Substitutions in a minibinder against a bacterial RidA family protein

The starting design is a 73-residue minibinder that lays its strands across helices and loops of a bacterial RidA family protein.

Target sequence: MKYTVLLLLLFVNSALLAQDNGIVKEKWHWDNKLKQDTTAGYAQVVKVGNVLYISGAVSTEITPGGITQVYRALERSLKSFGATFQNVVKENLYTTDIEAMKRNNNSRKIFYKNDFPAATWVQVSRLYMPEAKLEVELVAHLPGN

Starting binder: MRELEIEILKATDETVRFIVYFNDKVERLIAEGDQPFIVEDSKGNRLYVDVFREDGKAVVEAIFEDGDIERVQ

This is the structural model for those sequences.
Amino acid sequence: MKYTVLLLLLFVNSALLAQDNGIVKEKWHWDNKLKQDTTAGYAQVVKVGNVLYISGAVSTEITPGGITQVYRALERSLKSFGATFQNVVKENLYTTDIEAMKRNNNSRKIFYKNDFPAATWVQVSRLYMPEAKLEVELVAHLPGN
Amino acid sequence: MRELEIEILKATDETVRFIVYFNDKVERLIAEGDQPFIVEDSKGNRLYVDVFREDGKAVVEAIFEDGDIERVQ
Repeated sequence: MKYTVLLLLLFVNSALLAQDNGIVKEKWHWDNKLKQDTTAGYAQVVKVGNVLYISGAVSTEITPGGITQVYRALERSLKSFGATFQNVVKENLYTTDIEAMKRNNNSRKIFYKNDFPAATWVQVSRLYMPEAKLEVELVAHLPGN
Repeated sequence: MRELEIEILKATDETVRFIVYFNDKVERLIAEGDQPFIVEDSKGNRLYVDVFREDGKAVVEAIFEDGDIERVQ
């Protein structure tokens, strides 16, 4: 009787500890995963449940070409888990020249097909790479219950 | 007027070696991950180049200053 009750309590405690082990993350990395994951220490996309957290894509130019380069890179990140820009709910945009980004906004808008996310745009004095002028990160939601 | 040819020389699991013929510019490049390239001709026209994998195959994507896209696989 005494050992039987202890065994049940240990079994219940083991189930509680397993339940408390954190969240399940699925990750995607750009080409050369070892460089991004091990050397740089980040994933390009992290999926938790139906939510995608997407690391920034950068460009050194705030031209139609440079903006297109950023959003094509973000599109590849979205595709890694079967999403499109229509799944994007939040955009954070960081730039060294907000007026250039405003003038060339059409190159961004075409990707959203008039279904625009919540968005924050800020001008910063500097991005991580000194030559970078634009960086965009996203949060997207996959369809679900 | 713009002229573009891209030739993939060798693709490994970690690198892609390729040549870009952009107008009067010839550039030999090695991609080692998600790093954008810019190729500039003698007149200052710019080409934005990305390298990635699609269905396990290397893709080189070129984007012109006006946002037009061409790709090679």

Every structure and effect here is computed, not measured, with outcomes based on how a model rates the predicted interface.

Binder Y48, D50, I63 and I69 cover the target surface around G65, T68 and Q69. Nearby, binder E54 and E61 pair with target R72, R76 and K79, while binder D34 rests on target W30. Substitutions are always in the binder, and each variant is built on and compared with the reference, the best design so far.

The first variant combines G33R, Y48S and D50E. G33 grazes the target's W30 loop, Y48 lies on target E61, G65, G66 and Q69 and hydrogen-bonds to T63, and binder D50 hydrogen-bonds to target Q69. The combination is predicted to diminish binding. No reliable pose emerges, so losing the central ring is only a plausible cause.

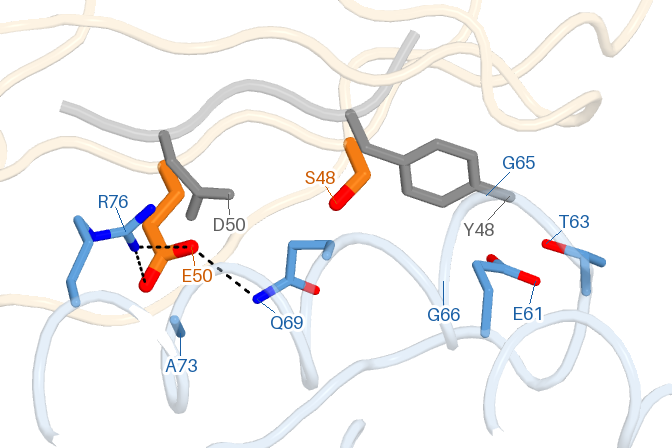
Y48S and D50E near target E61, T63, G65, G66 and Q69, with old side chains gray, new ones orange and target residues blue. Throughout, dashed lines are the polar contacts of just the one model drawn; some don't hold up in repeat predictions, and the text doesn't count them.

E54R reverses the charge of a residue that forms a salt bridge with target K79. Predicted binding is greatly diminished, and the binder cannot be placed with confidence. Arginine is probably repelled by this positive part of the target.

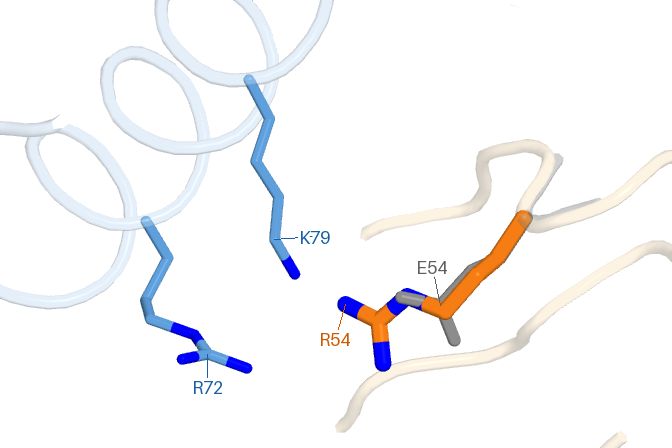
E54R laid onto the reference pose, with target R72 and K79.

R46L replaces an arginine that lies against target E61 and pairs with its charge. Predicted binding is essentially unchanged. Leucine keeps the contact without the salt bridge, suggesting that this charge pair contributes little.

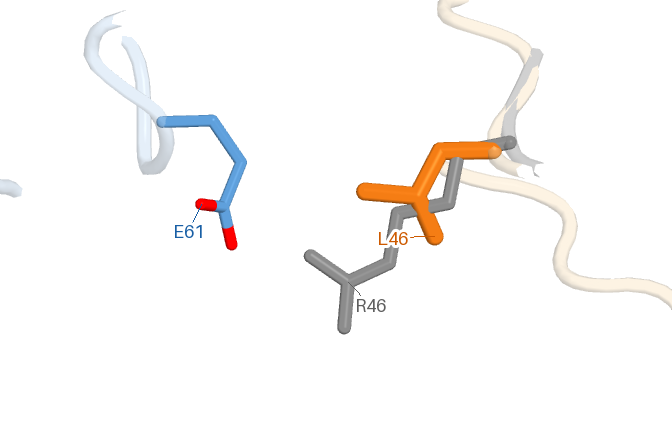
R46L beside target E61.

Next come Y48R, I63K and I69W. Y48 covers target G65 and G66, binder I63 touches target G65, T68 and Q69, and binder I69 touches target T68 and R72. Together they are predicted to diminish binding sharply, leaving no dependable pose. Two positive charges may be poorly tolerated in this closely packed patch, though the bulky tryptophan could also be responsible.

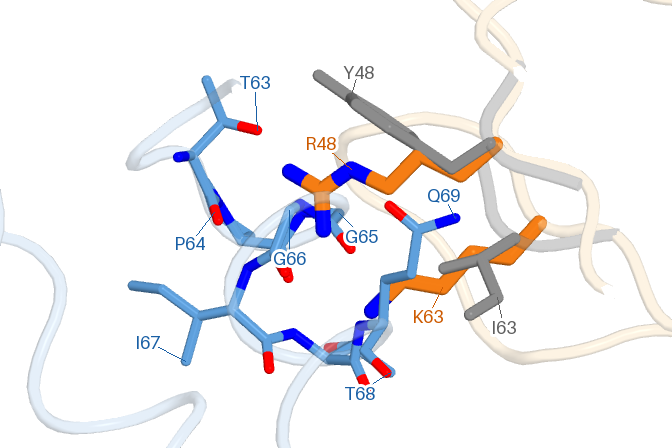
Y48R and I63K laid onto the reference pose, with target T63 through Q69.

Another variant carries D13E, Y48F and E65K. D13 brushes target D31 and N32, Y48 hydrogen-bonds to target T63, and E65 shares a backbone hydrogen bond with target G65. This set is predicted to boost binding and becomes the reference. F48 keeps the ring's packing without the hydrogen bond, while K65 retains the backbone bond and adds contact with target T63. E13 has no steady partner, and D50 stops packing against target Q69. The tyrosine hydroxyl seems dispensable, but no single substitution can be credited.

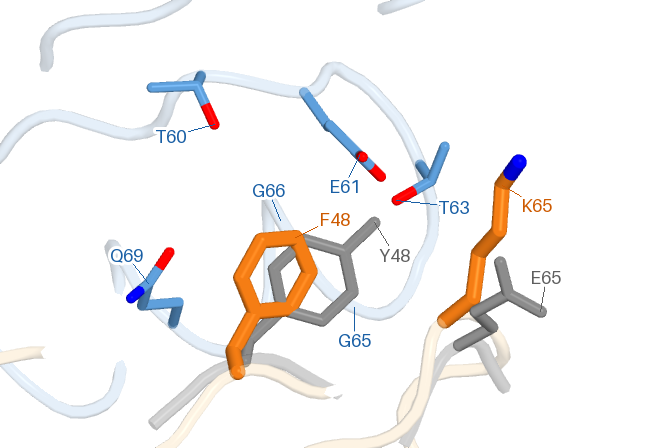
Y48F and E65K with target E61, T63, G65, G66 and Q69.

F52A removes a ring that rests on target R76. The expected effect is diminished binding. Alanine hardly reaches the arginine, and a new salt bridge from binder D50 to target R76 does not compensate. A broad side chain probably helps by covering the arginine's long stem and flat tip.

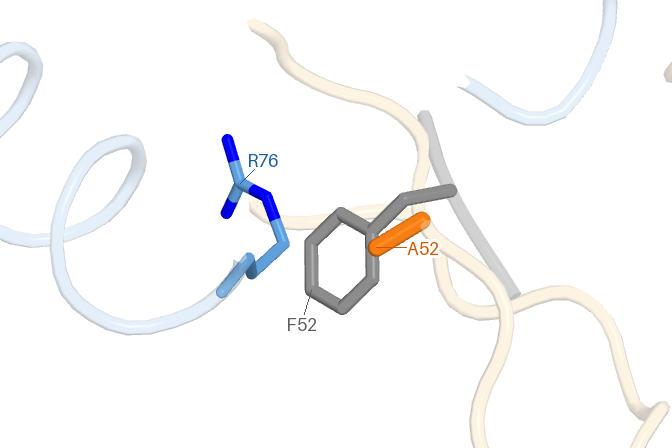
F52A beside target R76.

P36K changes a strand proline that only skims target Q69. It boosts predicted binding and is carried forward. K36 hydrogen-bonds to the backbone of target V58, and binder D50 again packs against target Q69. The lysine's reach likely helps, and removing proline may also let the strand settle better.

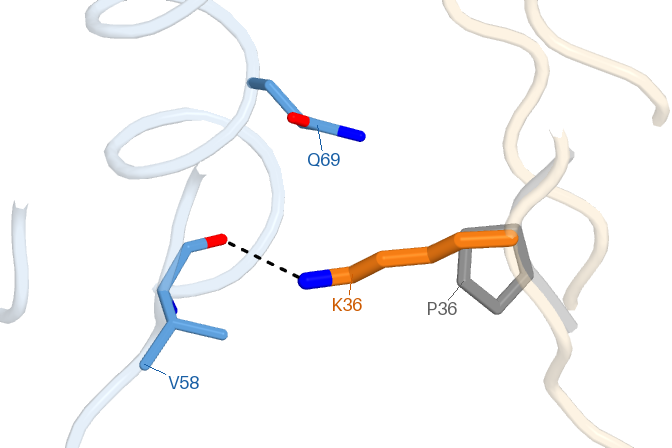
P36K with target V58 and Q69.

F48Q, K65S and E70Y are tried together. F48 covers the target's G65 and G66 patch, K65 touches target T63 and G65, and E70 has no lasting contact. The model predicts strongly diminished binding and finds no convincing pose. Trading the ring for a flexible polar amide is a likely cause, though it is not isolated.

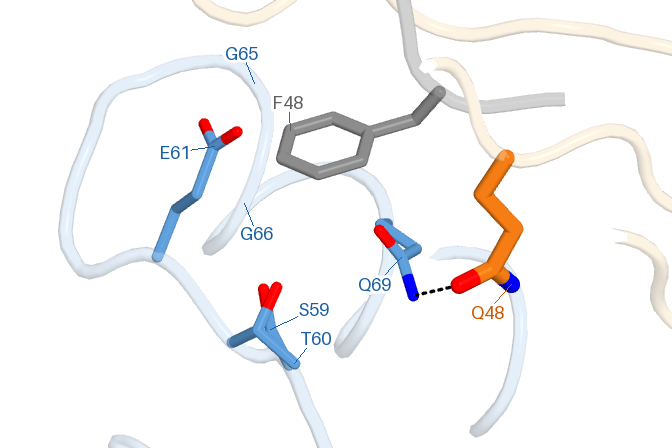
F48Q with target E61, G65, G66 and Q69.

The next variant has E32L, D34A and F48I. E32 grazes target N32, D34 touches target W30 and D31 and bonds to the latter's backbone, and F48 spans target E61, G65, G66 and Q69. Predicted binding diminishes by a large margin. L32 brushes target K35, A34 keeps only target W30, and I48 keeps only target Q69, on which binder D50 loses its hold. Hydrophobicity alone may not replace a flat ring over glycines, although the lost loop contacts could matter too.

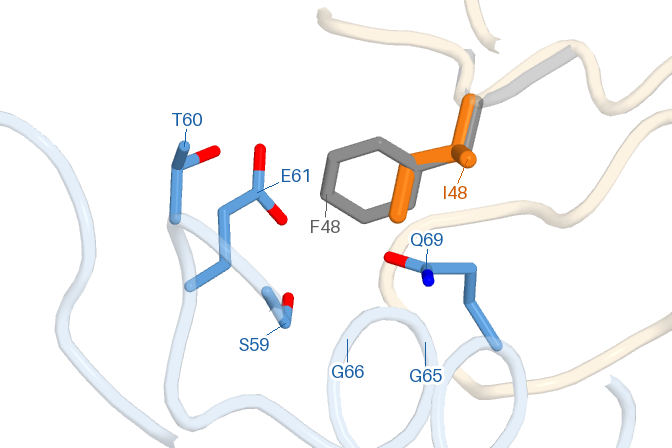
F48I with target E61, G65, G66 and Q69.

F18L, Q35E and V60I alter strand residues with no steady target contact. They are predicted to boost binding, and all three enter the reference. E35 forms a salt bridge with target K35, and binder D34 gains a backbone-to-backbone hydrogen bond with target D31. Either could help, as could altered packing within the binder.

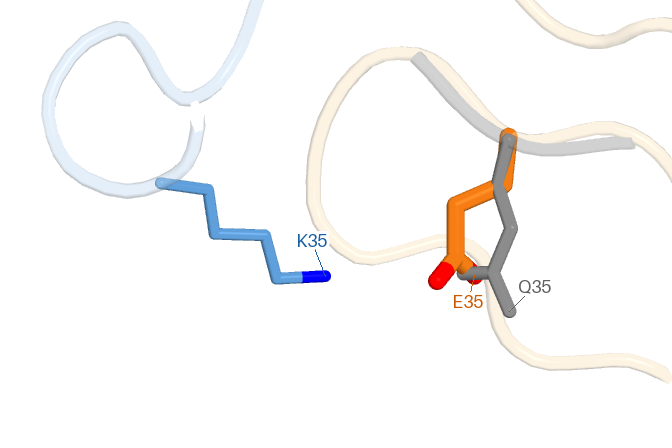
Q35E beside target K35.

In E13D, F48S and F52Y, the original residues respectively graze target D31, cover the target's glycine patch and lean on target R76. Binding is expected to diminish greatly. Without a trustworthy pose the cause is uncertain, but the result fits a need for a ring at binder position 48.

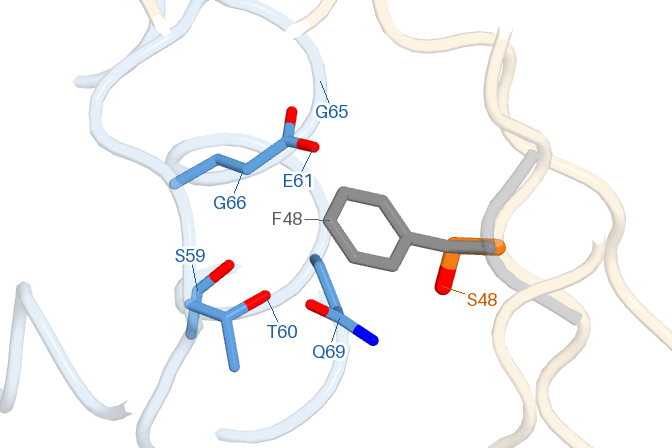
F48S laid onto the reference pose, with target E61, G65, G66 and Q69.

E5R, E40K and K43N make the binder more positive at sites lacking steady target contacts. Predicted binding stays about level, so the reference stands. The new residues also find no partners. Elsewhere, binder R46 gains packing against target E61, binder F48 loses target G66, and binder E35 and E54 lose their salt bridges. Those bridges may therefore be less important than they look.

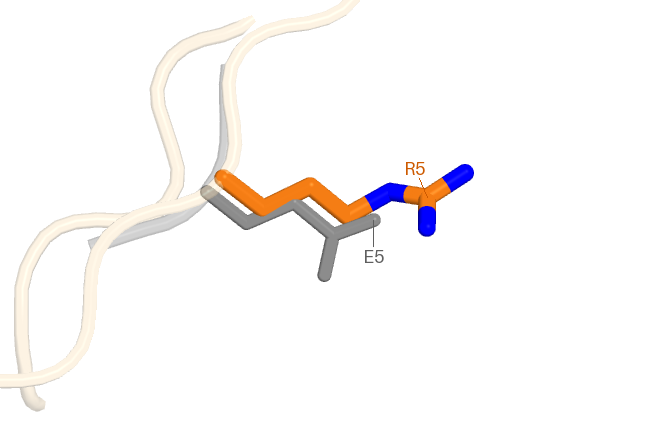
E5R, with no target residue close enough to draw.

E13A, E35Q and R53F follow. E13 and R53 lightly touch target D31, while E35 pairs with target K35. The prediction is diminished binding. A13 and Q35 make no steady contact, F53 still only grazes target D31, and binder D34 loses its backbone-to-backbone bond. A looser hold on this edge of the site may explain the decline.

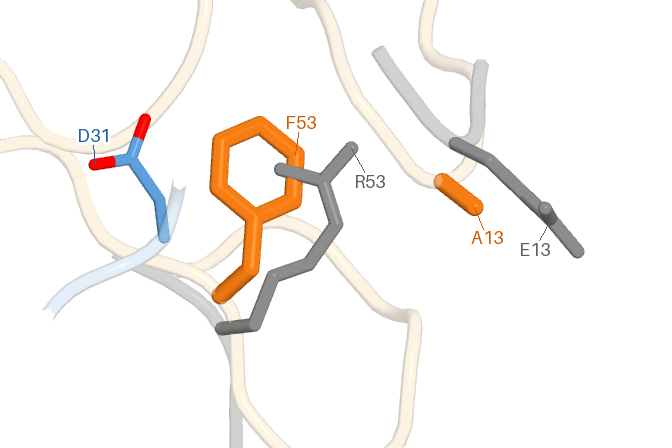
R53F and E13A near target D31.

Another combination is E13R, E32R and F52I. E13 brushes target D31, E32 brushes target N32 and K35, and F52 rests on target R76. It is predicted to diminish binding. Both arginines make only glancing contact and I52 still touches target R76, but binder E35 and E54 lose their salt bridges. Since those losses were tolerated earlier, the contacts do not clearly explain this result.

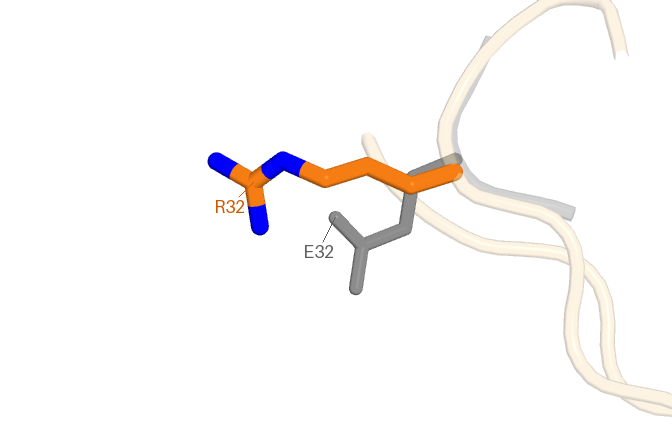
E32R, with no target residue within drawing distance.

R2K exchanges positive residues at a loop position with no steady target contact. Predicted binding holds steady, as suits a conservative change that gains no partner, and the substitution is not kept.

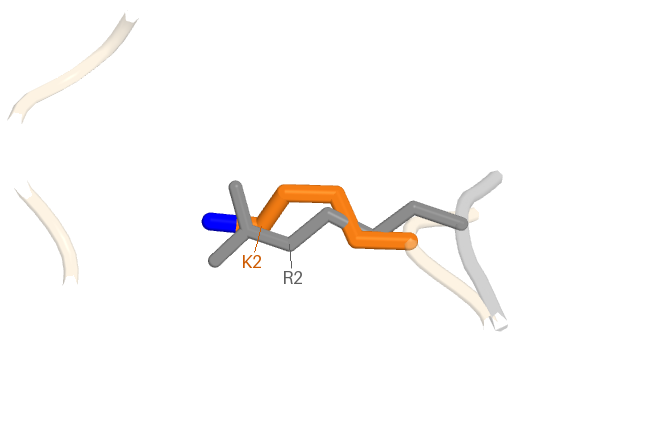
R2K, with no target residue near enough to show.

E40K is now tried alone, replacing a glutamate with no regular target partner. Modelled binding is about the same, and the reference stays. K40 makes no steady contact, binder R46 gains packing against target E61, and binder E35 loses its salt bridge, again suggesting that this bridge is not essential.

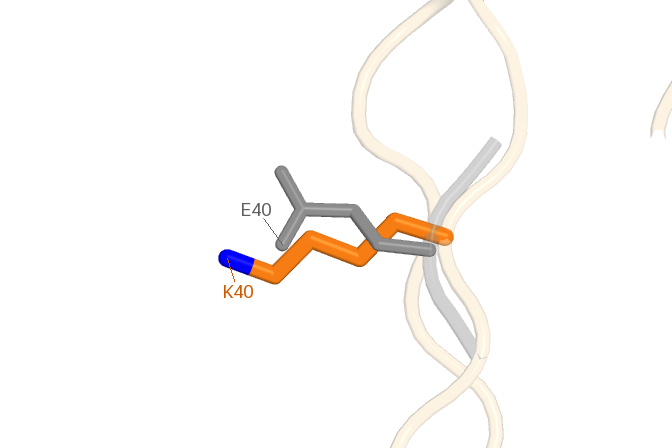
E40K, with no target residue close enough to appear.

The best design carries D13E, F18L, Q35E, P36K, Y48F, V60I and E65K. Its interface is modelled with confidence, and together these substitutions are predicted to boost binding greatly over the start.

Final binder: MRELEIEILKATEETVRLIVYFNDKVERLIAEGDEKFIVEDSKGNRLFVDVFREDGKAVIEAIFKDGDIERVQ

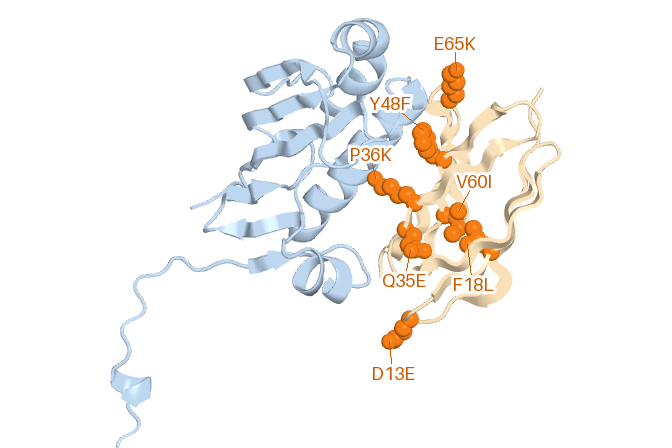
The final complex, with the target pale blue, the binder pale orange and side chains that differ from the start as orange spheres.

The predictions favor a flat aromatic ring at binder position 48 over target G65 and G66, a large side chain such as phenylalanine at 52 against target R76, and lysine at 36 reaching the backbone of target V58. Single substitutions support the last two, whereas the ring at 48 is inferred from combinations, which fare worse whenever they remove it.

With less direct support, the favored binder keeps hydrophobic I63 and I69 against target T68, D50 bonded to target Q69, the K65 backbone bonded to target G65, and D34 and E35 beside target W30, D31 and K35. Its acidic E54 and E61 face the target's positive helix. The predictions argue against a positive charge at binder position 54, alanine at 52, and small, charged or otherwise nonaromatic residues at 48, while positions 2, 5, 40, 43 and 46 tolerate the substitutions tried.